Tuning a minibinder against a PadR family regulator

The target is a PadR family transcriptional regulator from the TACK group, or possibly one domain of it: MIAMCGGKNCSHGGGCHGEERHICLKEVPVRGLLHLFILSLVKNGYVYGAEIYRALREKCGVEAPKALIYGLLRRMEHAGLIASSWDVEGGGPARRKYVISEEGLDYLKDSVENLRKAKGLIDILLTGNMGKQA

The starting design is an 87-residue minibinder: MSDEELRELFMRAAERVAERFLRRYDGGNPERAERLEEAMERAIDKVADGFVKEYAARTGRSEEEVEDLILLYLEMFLDELEEAARQ

Here is the predicted structure of the unmutated complex.
């Protein structure tokens, strides 16, 4: 279970295996970023679970199980990053409406800044700018 | 089939899946519990996908419209499941 994070703590299979091939270059740990995509969507006005699910797929190119998305929304609410309320229209079924909290905004800003730093390190690796000079 | 009937059928199907997984859980190893929960979520997701396709085909409604209904019912179900687990 160590291979769940992005960055240098990621555990690689390491081996050349048919389906697993050279995972280090092709494996992108999108699952570790999923809650940040959700926070960003909620910040930008996607306030119902159905909207968030579809936007993840259509705008972010992220395919995740429906139940996983709702589980994350629940965990983020319990952590105080988002809040929800019921949106009722008379006698019809209510829909849960999500809004980002002040804590969620701060968390998102800090996380995005850390991702920018990580991207810079990744760019160094990818460009090969690690040569020894004479 | 009405939206209310769809809701009832979906909720029962999701319940049956959850019961199957929860009976296997029985307060064991935390790592096993987490894997079992993930497996349950994937199984419920497959049920949801099946209901979207089947109900859209039967009613002539768009899959997007039916998906919105199923997503709502799934959210309700997961709320109920979490509340029951707090007991």
């Amino acid at each position: 279970m160590i291979a769940m994070c992005g960055g240098k703590n990621c555990s690689h299979g390491g081996g050349c295996h048919g389906e697993e091939r050279h995972i280090c270059l092709k494996e992108v740990p999108v699952r570790g970023l999923l809650h940040l995509f959700i926070l960003s969507l909620v910040k930008n006005g996607y306030v119902y679970g159905a909207e968030i699910y579809r936007a993840l797929r259509e705008k972010c190119g992220v395919e995740a199980p429906k139940a996983l998305i709702y589980g994350l929304l629940r965990r983020m609410e319990h952590a105080g990053l988002i809040a929800s309320s019921w949106d009722v229209e008379g006698g019809g079924p209510a829909r849960r409406k999500y809004v980002i909290s002040e804590e969620g905004l701060d968390y998102l800003k800090d996380s995005v800044e850390n991702l920018r730093k990580a991207k810079g390190l990744i760019d160094i690796l990818l460009t090969g700018n690690m040569g020894k000079q004479a | 089939m009405s939206d209310e009937e769809l809701r009832e059928l979906f909720m029962r199907a999701a319940e049956r899946v959850a019961e199957r997984f929860l009976r296997r859980y029985d307060g064991g190893n935390p790592e096993r519990a987490e894997r079992l929960e993930e497996a349950m979520e994937r199984a419920i997701d497959k049920v949801a996908d099946g209901f979207v396709k089947e109900y859209a085909a039967r009613t002539g409604r768009s899959e997007e419209e039916v998906e919105d209904l199923i997503l709502l019912y799934l959210e309700m179900f997961l709320d109920e499941l979490e509340e029951a687990a707090r007991q």

The binder's second and third helices lie against a mostly helical site, where target Ala50, Ala67 and Tyr70 offer packing surface among the positive charges of Arg54, Lys66, Arg74 and Arg96. All structures and binding effects here are computed, not measured. Each mutant is built on and compared with the current lead, initially the starting design.

Binder Glu75, in the third helix, rests against target Tyr70 and hydrogen bonds to Tyr98. Is p.Glu75Trp favourable or unfavourable for binding? It is predicted to be very unfavourable, and is dropped. No reliable bound arrangement emerges, so the cause is uncertain, but a bulky, uncharged ring may fit poorly where an acid sat.

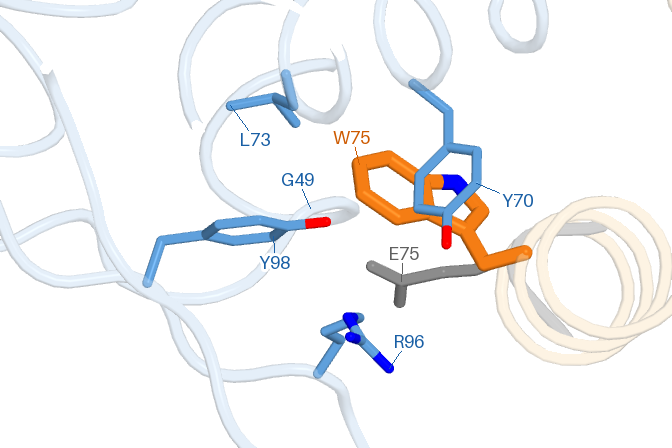
The p.Glu75Trp change, with the old side chain gray, the new one orange, and target Tyr70, Arg96 and Tyr98 among the residues in blue. These views use one predicted model apiece and draw its polar contacts as dashes; the text follows the consensus of the predictions, so the two can differ.

Binder Arg35, in the second helix, has no lasting contact with the target. How does p.Arg35Lys fare against the current lead? About equally, by prediction, so it is not kept. Lysine finds no partner either, and exchanging positive residues outside the interface probably alters little.

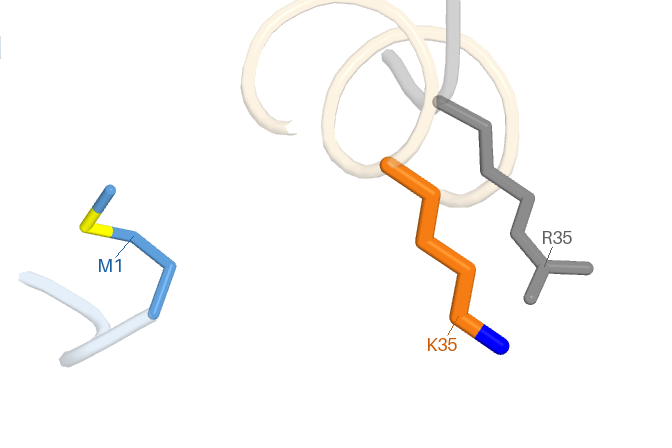
The p.Arg35Lys change, with target Met1.

Binder Glu67, in the third helix, forms salt bridges with target Arg57 and Lys66 and lies against that lysine. Does p.Glu67Phe weaken or strengthen binding? It weakens predicted binding, and Glu67 stays. The mutant cannot be placed on the target with confidence; a plausible reason is that phenylalanine cannot pair with those positive charges.

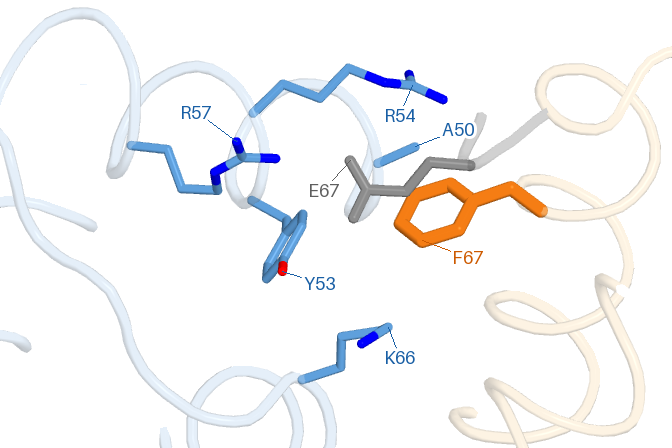
The p.Glu67Phe change, with target Tyr53, Arg54, Arg57 and Lys66.

Binder Leu72, in the third helix, touches Pro93 in a target loop. Is binding stronger or weaker with p.Leu72Trp? Neither; it is computed to be about equal, and leucine stays. Tryptophan meets the same proline, so its extra surface seems to find nothing useful to cover.

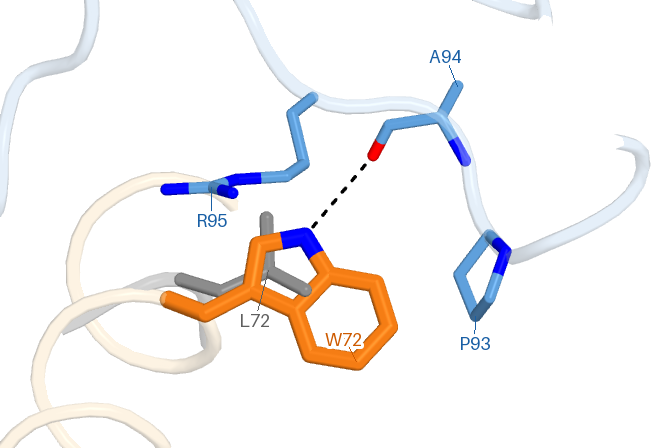
The p.Leu72Trp change, with target Pro93, Ala94 and Arg95.

Binder Asp49, in the second helix, makes a salt bridge with target Lys66. Does p.Asp49Gln make the binder stickier? No, it is predicted to be less sticky, and is set aside. Glutamine only grazes the lysine, and binder Asp45 also stops packing against it. A neutral amide appears to be a poor substitute for the negative charge here.

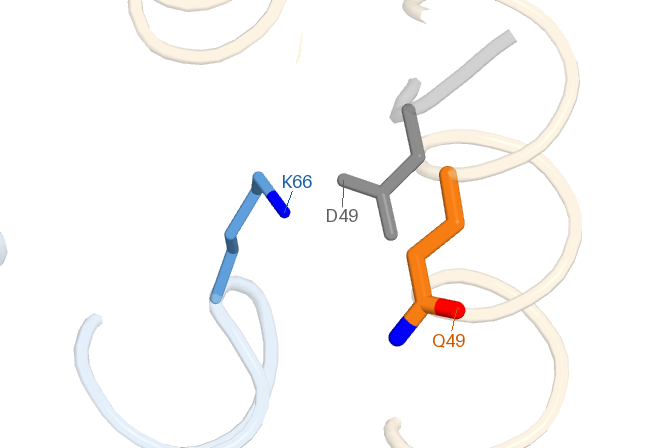
The p.Asp49Gln change, with target Lys66.

The current lead still has Glu75 against target Tyr70 and hydrogen bonded to Tyr98. Does p.Glu75Asp enhance affinity? Yes, predicted affinity is greatly enhanced, and this mutant becomes the current lead. Aspartate gives up the hydrogen bond but stays on target Tyr70, lies against Arg96, and forms salt bridges with Arg74 and Arg96. Being one carbon shorter probably puts its charge where those arginines can share it. Elsewhere, binder Ile44 now meets target Ala67 and binder Leu72 meets target Trp86, while binder Glu67 loses target Arg57 and binder Leu71 loses target Tyr53.

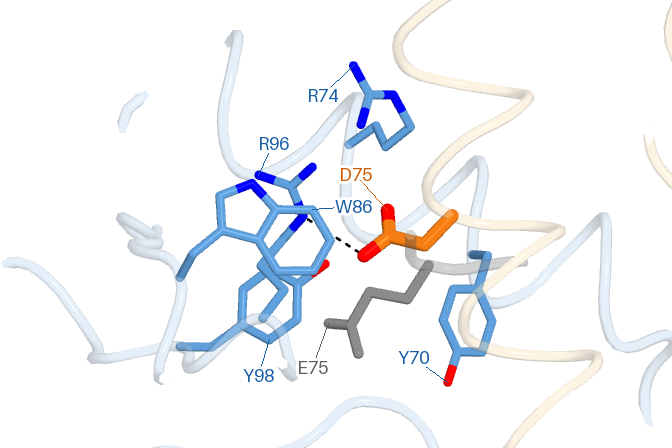
The p.Glu75Asp change, with target Tyr70, Arg74, Arg96 and Tyr98.

Binder Leu71, in the third helix, nestles among target Ala50, Lys66 and Tyr70. Would p.Leu71Phe be favourable or unfavourable? Strongly unfavourable for modelled binding, so leucine stays. The ring keeps those neighbours and adds target Gly49 and Tyr53, and binder Asp75 reaches target Trp86. However, binder Ile44 leaves target Ala67, and binder Glu37 loses a salt bridge with target Arg75. The larger side chain may shift the second helix out of position, though the contacts alone hardly explain so large a drop.

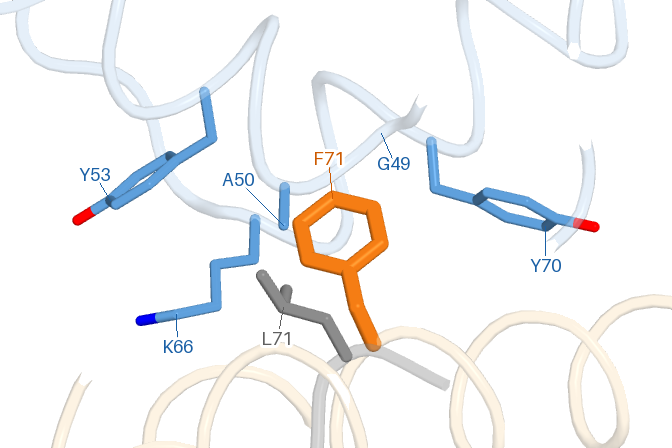
The p.Leu71Phe change, with target Gly49, Ala50, Tyr53, Lys66 and Tyr70.

Binder Glu34, in the second helix, has no consistent partner on the target. How does p.Glu34Arg compare with the current lead? Predicted binding is much the same, and the change is not adopted. Arginine sits near the like charge of target Arg75, and binder Asp75 loses its packing against target Arg96. The repulsion may be mild because a flexible side chain at the rim can turn toward water.

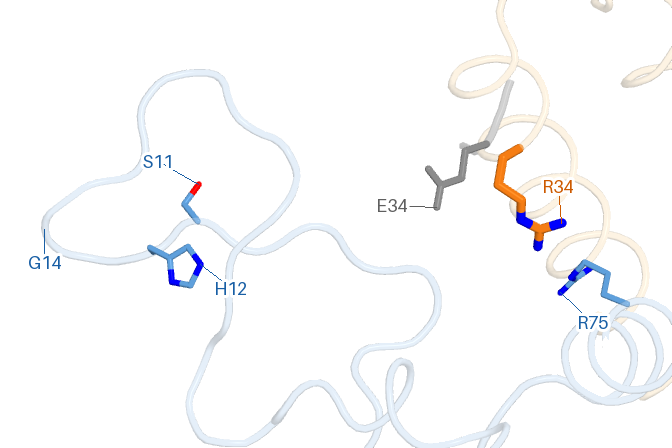
The p.Glu34Arg change, with target Ser11, His12, Gly14 and Arg75.

Binder Leu71 still sits against target Ala50, Lys66 and Tyr70. Does p.Leu71Asp strengthen binding or weaken it? It is expected to weaken it, and is dropped. Aspartate forms a salt bridge with target Lys66 and both touches and hydrogen bonds to Tyr70, but no longer reaches Ala50. Some packing appears elsewhere, yet salt bridges vanish between binder Asp49 and target Lys66 and between binder Glu64 and target Arg54. The new acid may merely take over a lysine that already had partners, at the cost of nonpolar contact. Taken with the phenylalanine result, this suggests that both size and greasiness matter here.

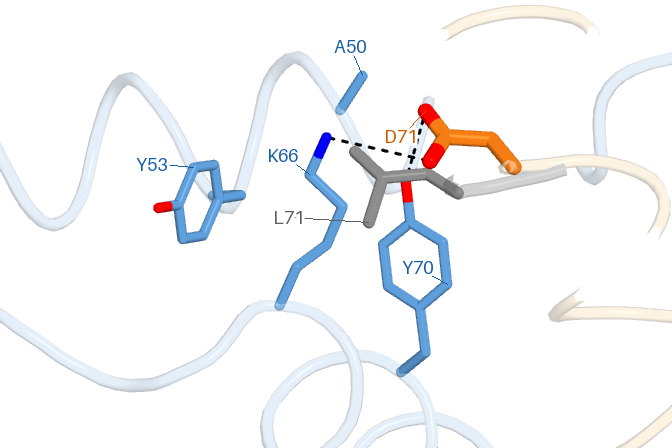
The p.Leu71Asp change, with target Ala50, Tyr53, Lys66 and Tyr70.

Binder Asp75 lies against target Tyr70 and Arg96 and pairs its charge with Arg74 and Arg96. Which word fits binding with p.Asp75Ser, stronger or weaker? Weaker, by a wide predicted margin, so aspartate stays. Serine retains only the contact with target Tyr70. Binder Glu67 and Asp68 also lose their salt bridges with target Arg54, and binder Ile44 leaves target Ala67. Shortness alone seems insufficient; the position probably needs the charge too.

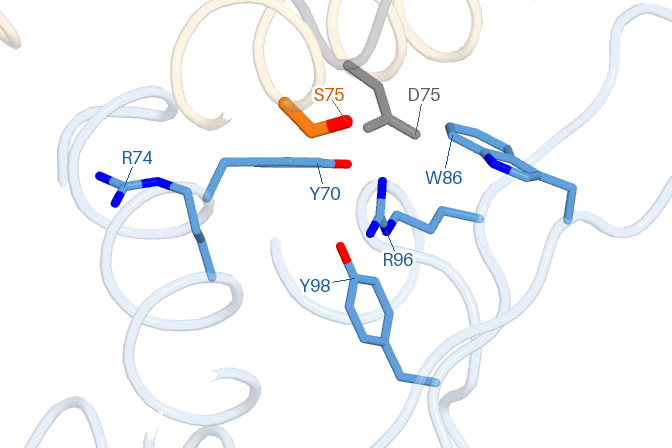
The p.Asp75Ser change, with target Tyr70, Arg74, Arg96 and Tyr98.

Binder Leu78, in the third helix, leans on target Tyr70 and Arg74. Is the binder stickier with p.Leu78Asp? No, it is computed to be far less sticky, and the change is discarded. There is no trustworthy model of this complex. Although an arginine is nearby, a short acid presumably cannot replace leucine's nonpolar cover over the tyrosine.

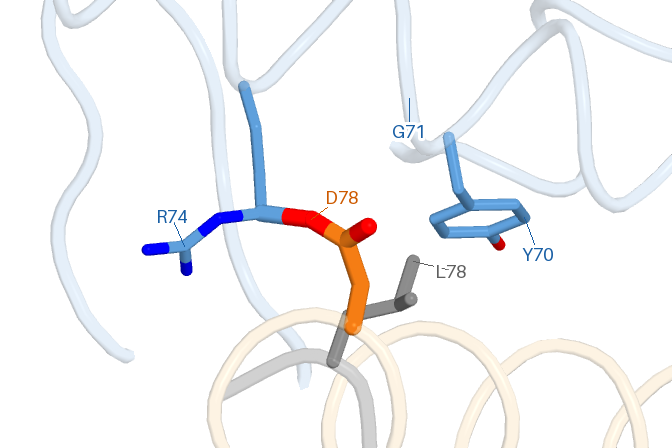
The p.Leu78Asp change, with target Tyr70, Gly71 and Arg74.

Binder Glu41, in the second helix, touches target Ala67 and Leu68 and forms a salt bridge with target Arg75. Does p.Glu41Asp show enhanced affinity over the current lead? Yes, predicted affinity is enhanced, and this mutant, which also carries Asp75, becomes the current lead. Aspartate keeps the packing and loses the salt bridge, while binder Asp45 gains a salt bridge with target Lys66. The benefit may be indirect, with the shorter side chain letting its helix settle more comfortably.

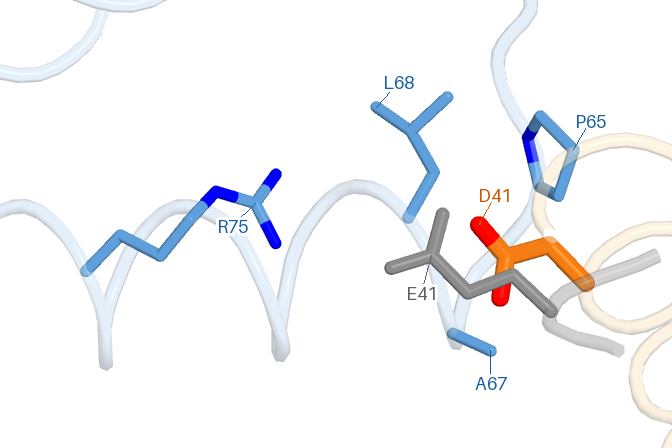
The p.Glu41Asp change, with target Pro65, Ala67, Leu68 and Arg75.

In this lead, binder Asp75 keeps its contacts with target Tyr70, Arg74 and Arg96, and also has a backbone hydrogen bond with Arg74. Is p.Asp75Ser favourable or unfavourable in this setting? Very unfavourable again for predicted binding, and it is not kept. Serine touches only target Tyr70. This time no contacts disappear elsewhere, which strengthens the inference that the hold on the arginines is what matters.

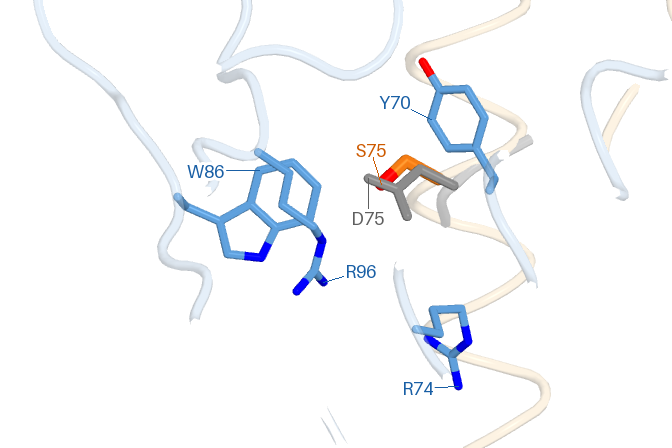
The p.Asp75Ser change, with target Tyr70, Arg74, Trp86 and Arg96.

Binder Leu72 now rests on target Trp86 and Pro93. How does p.Leu72Thr fare beside the current lead? About equally in modelled binding, so the lead is unchanged. Threonine instead hydrogen bonds to the backbone of target Ala94. Binder Leu69 takes up target Pro93, and binder Asp75 and Met76 meet target Trp86. Neighbours seem able to compensate at a position that also tolerates tryptophan.

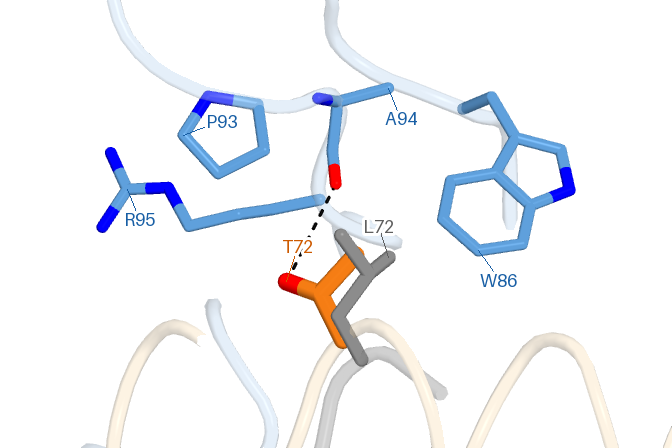
The p.Leu72Thr change, with target Trp86, Pro93, Ala94 and Arg95.

Binder Glu19, in the first helix, makes no sustained contact with the target. Does p.Glu19Arg weaken or strengthen binding? Neither; predicted binding holds steady, and glutamate stays. Arginine makes no such contact either, so the reversed charge is probably too distant to matter.

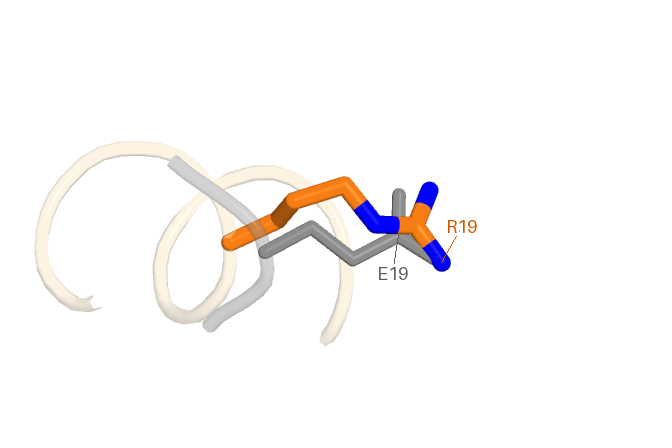
The p.Glu19Arg change, with no target residue near enough to draw.

Binder Leu74, in the third helix, is tucked against target Lys66, Ala67 and Tyr70. Is binding with p.Leu74Glu stronger or weaker? Much weaker, by prediction, so leucine stays. The mutant has no dependable placement on the target. Burying a charge against the alanine and tyrosine probably costs more than the nearby lysine can repay.

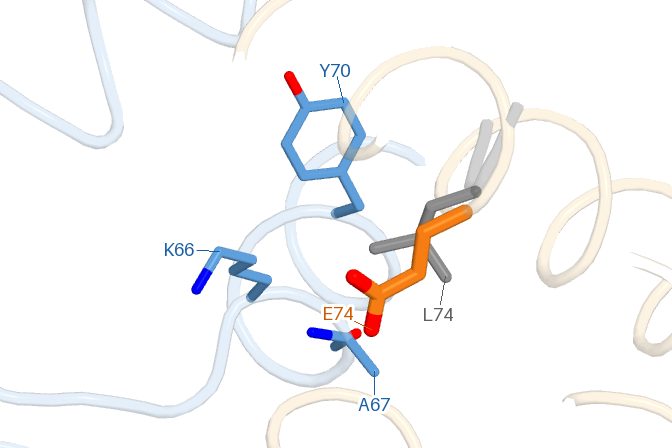
The p.Leu74Glu change, laid onto the current lead's pose, with target Lys66, Ala67 and Tyr70.

The best design overall carries p.Glu41Asp and p.Glu75Asp, has a confidently modelled interface, and is predicted to bind far better than the start: MSDEELRELFMRAAERVAERFLRRYDGGNPERAERLEEAMDRAIDKVADGFVKEYAARTGRSEEEVEDLILLYLDMFLDELEEAARQ

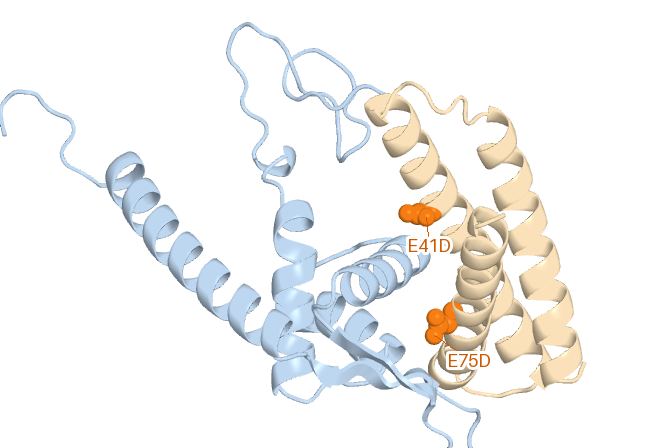
The whole final complex, with the target pale blue, the binder pale orange, and binder Asp41 and Asp75 as orange spheres.

What, then, does this target want from a binder? The predictions favour a leucine core surrounded by acids. Binder Leu71, Leu74 and Leu78 cover target Tyr70 and its neighbours. Binder position 75 does best with aspartate, short and negative, engaging target Arg74 and Arg96. Aspartate is also preferred over glutamate at binder position 41, beside target Ala67 and Leu68, and acids at binder positions 49 and 67 suit target Lys66. Binder Glu38, Asp45, Glu64, Asp68, Asp79 and Glu82 add modelled salt bridges, though their individual worth is untested.

The predictions argue against acids in place of the core leucines, phenylalanine at binder position 71, and uncharged replacements at 49, 67 or 75. The changes tried at binder positions 19, 34, 35 and 72 make little difference. Extra contacts alone are a poor guide, since a side chain can gain partners while the interface as a whole fares worse.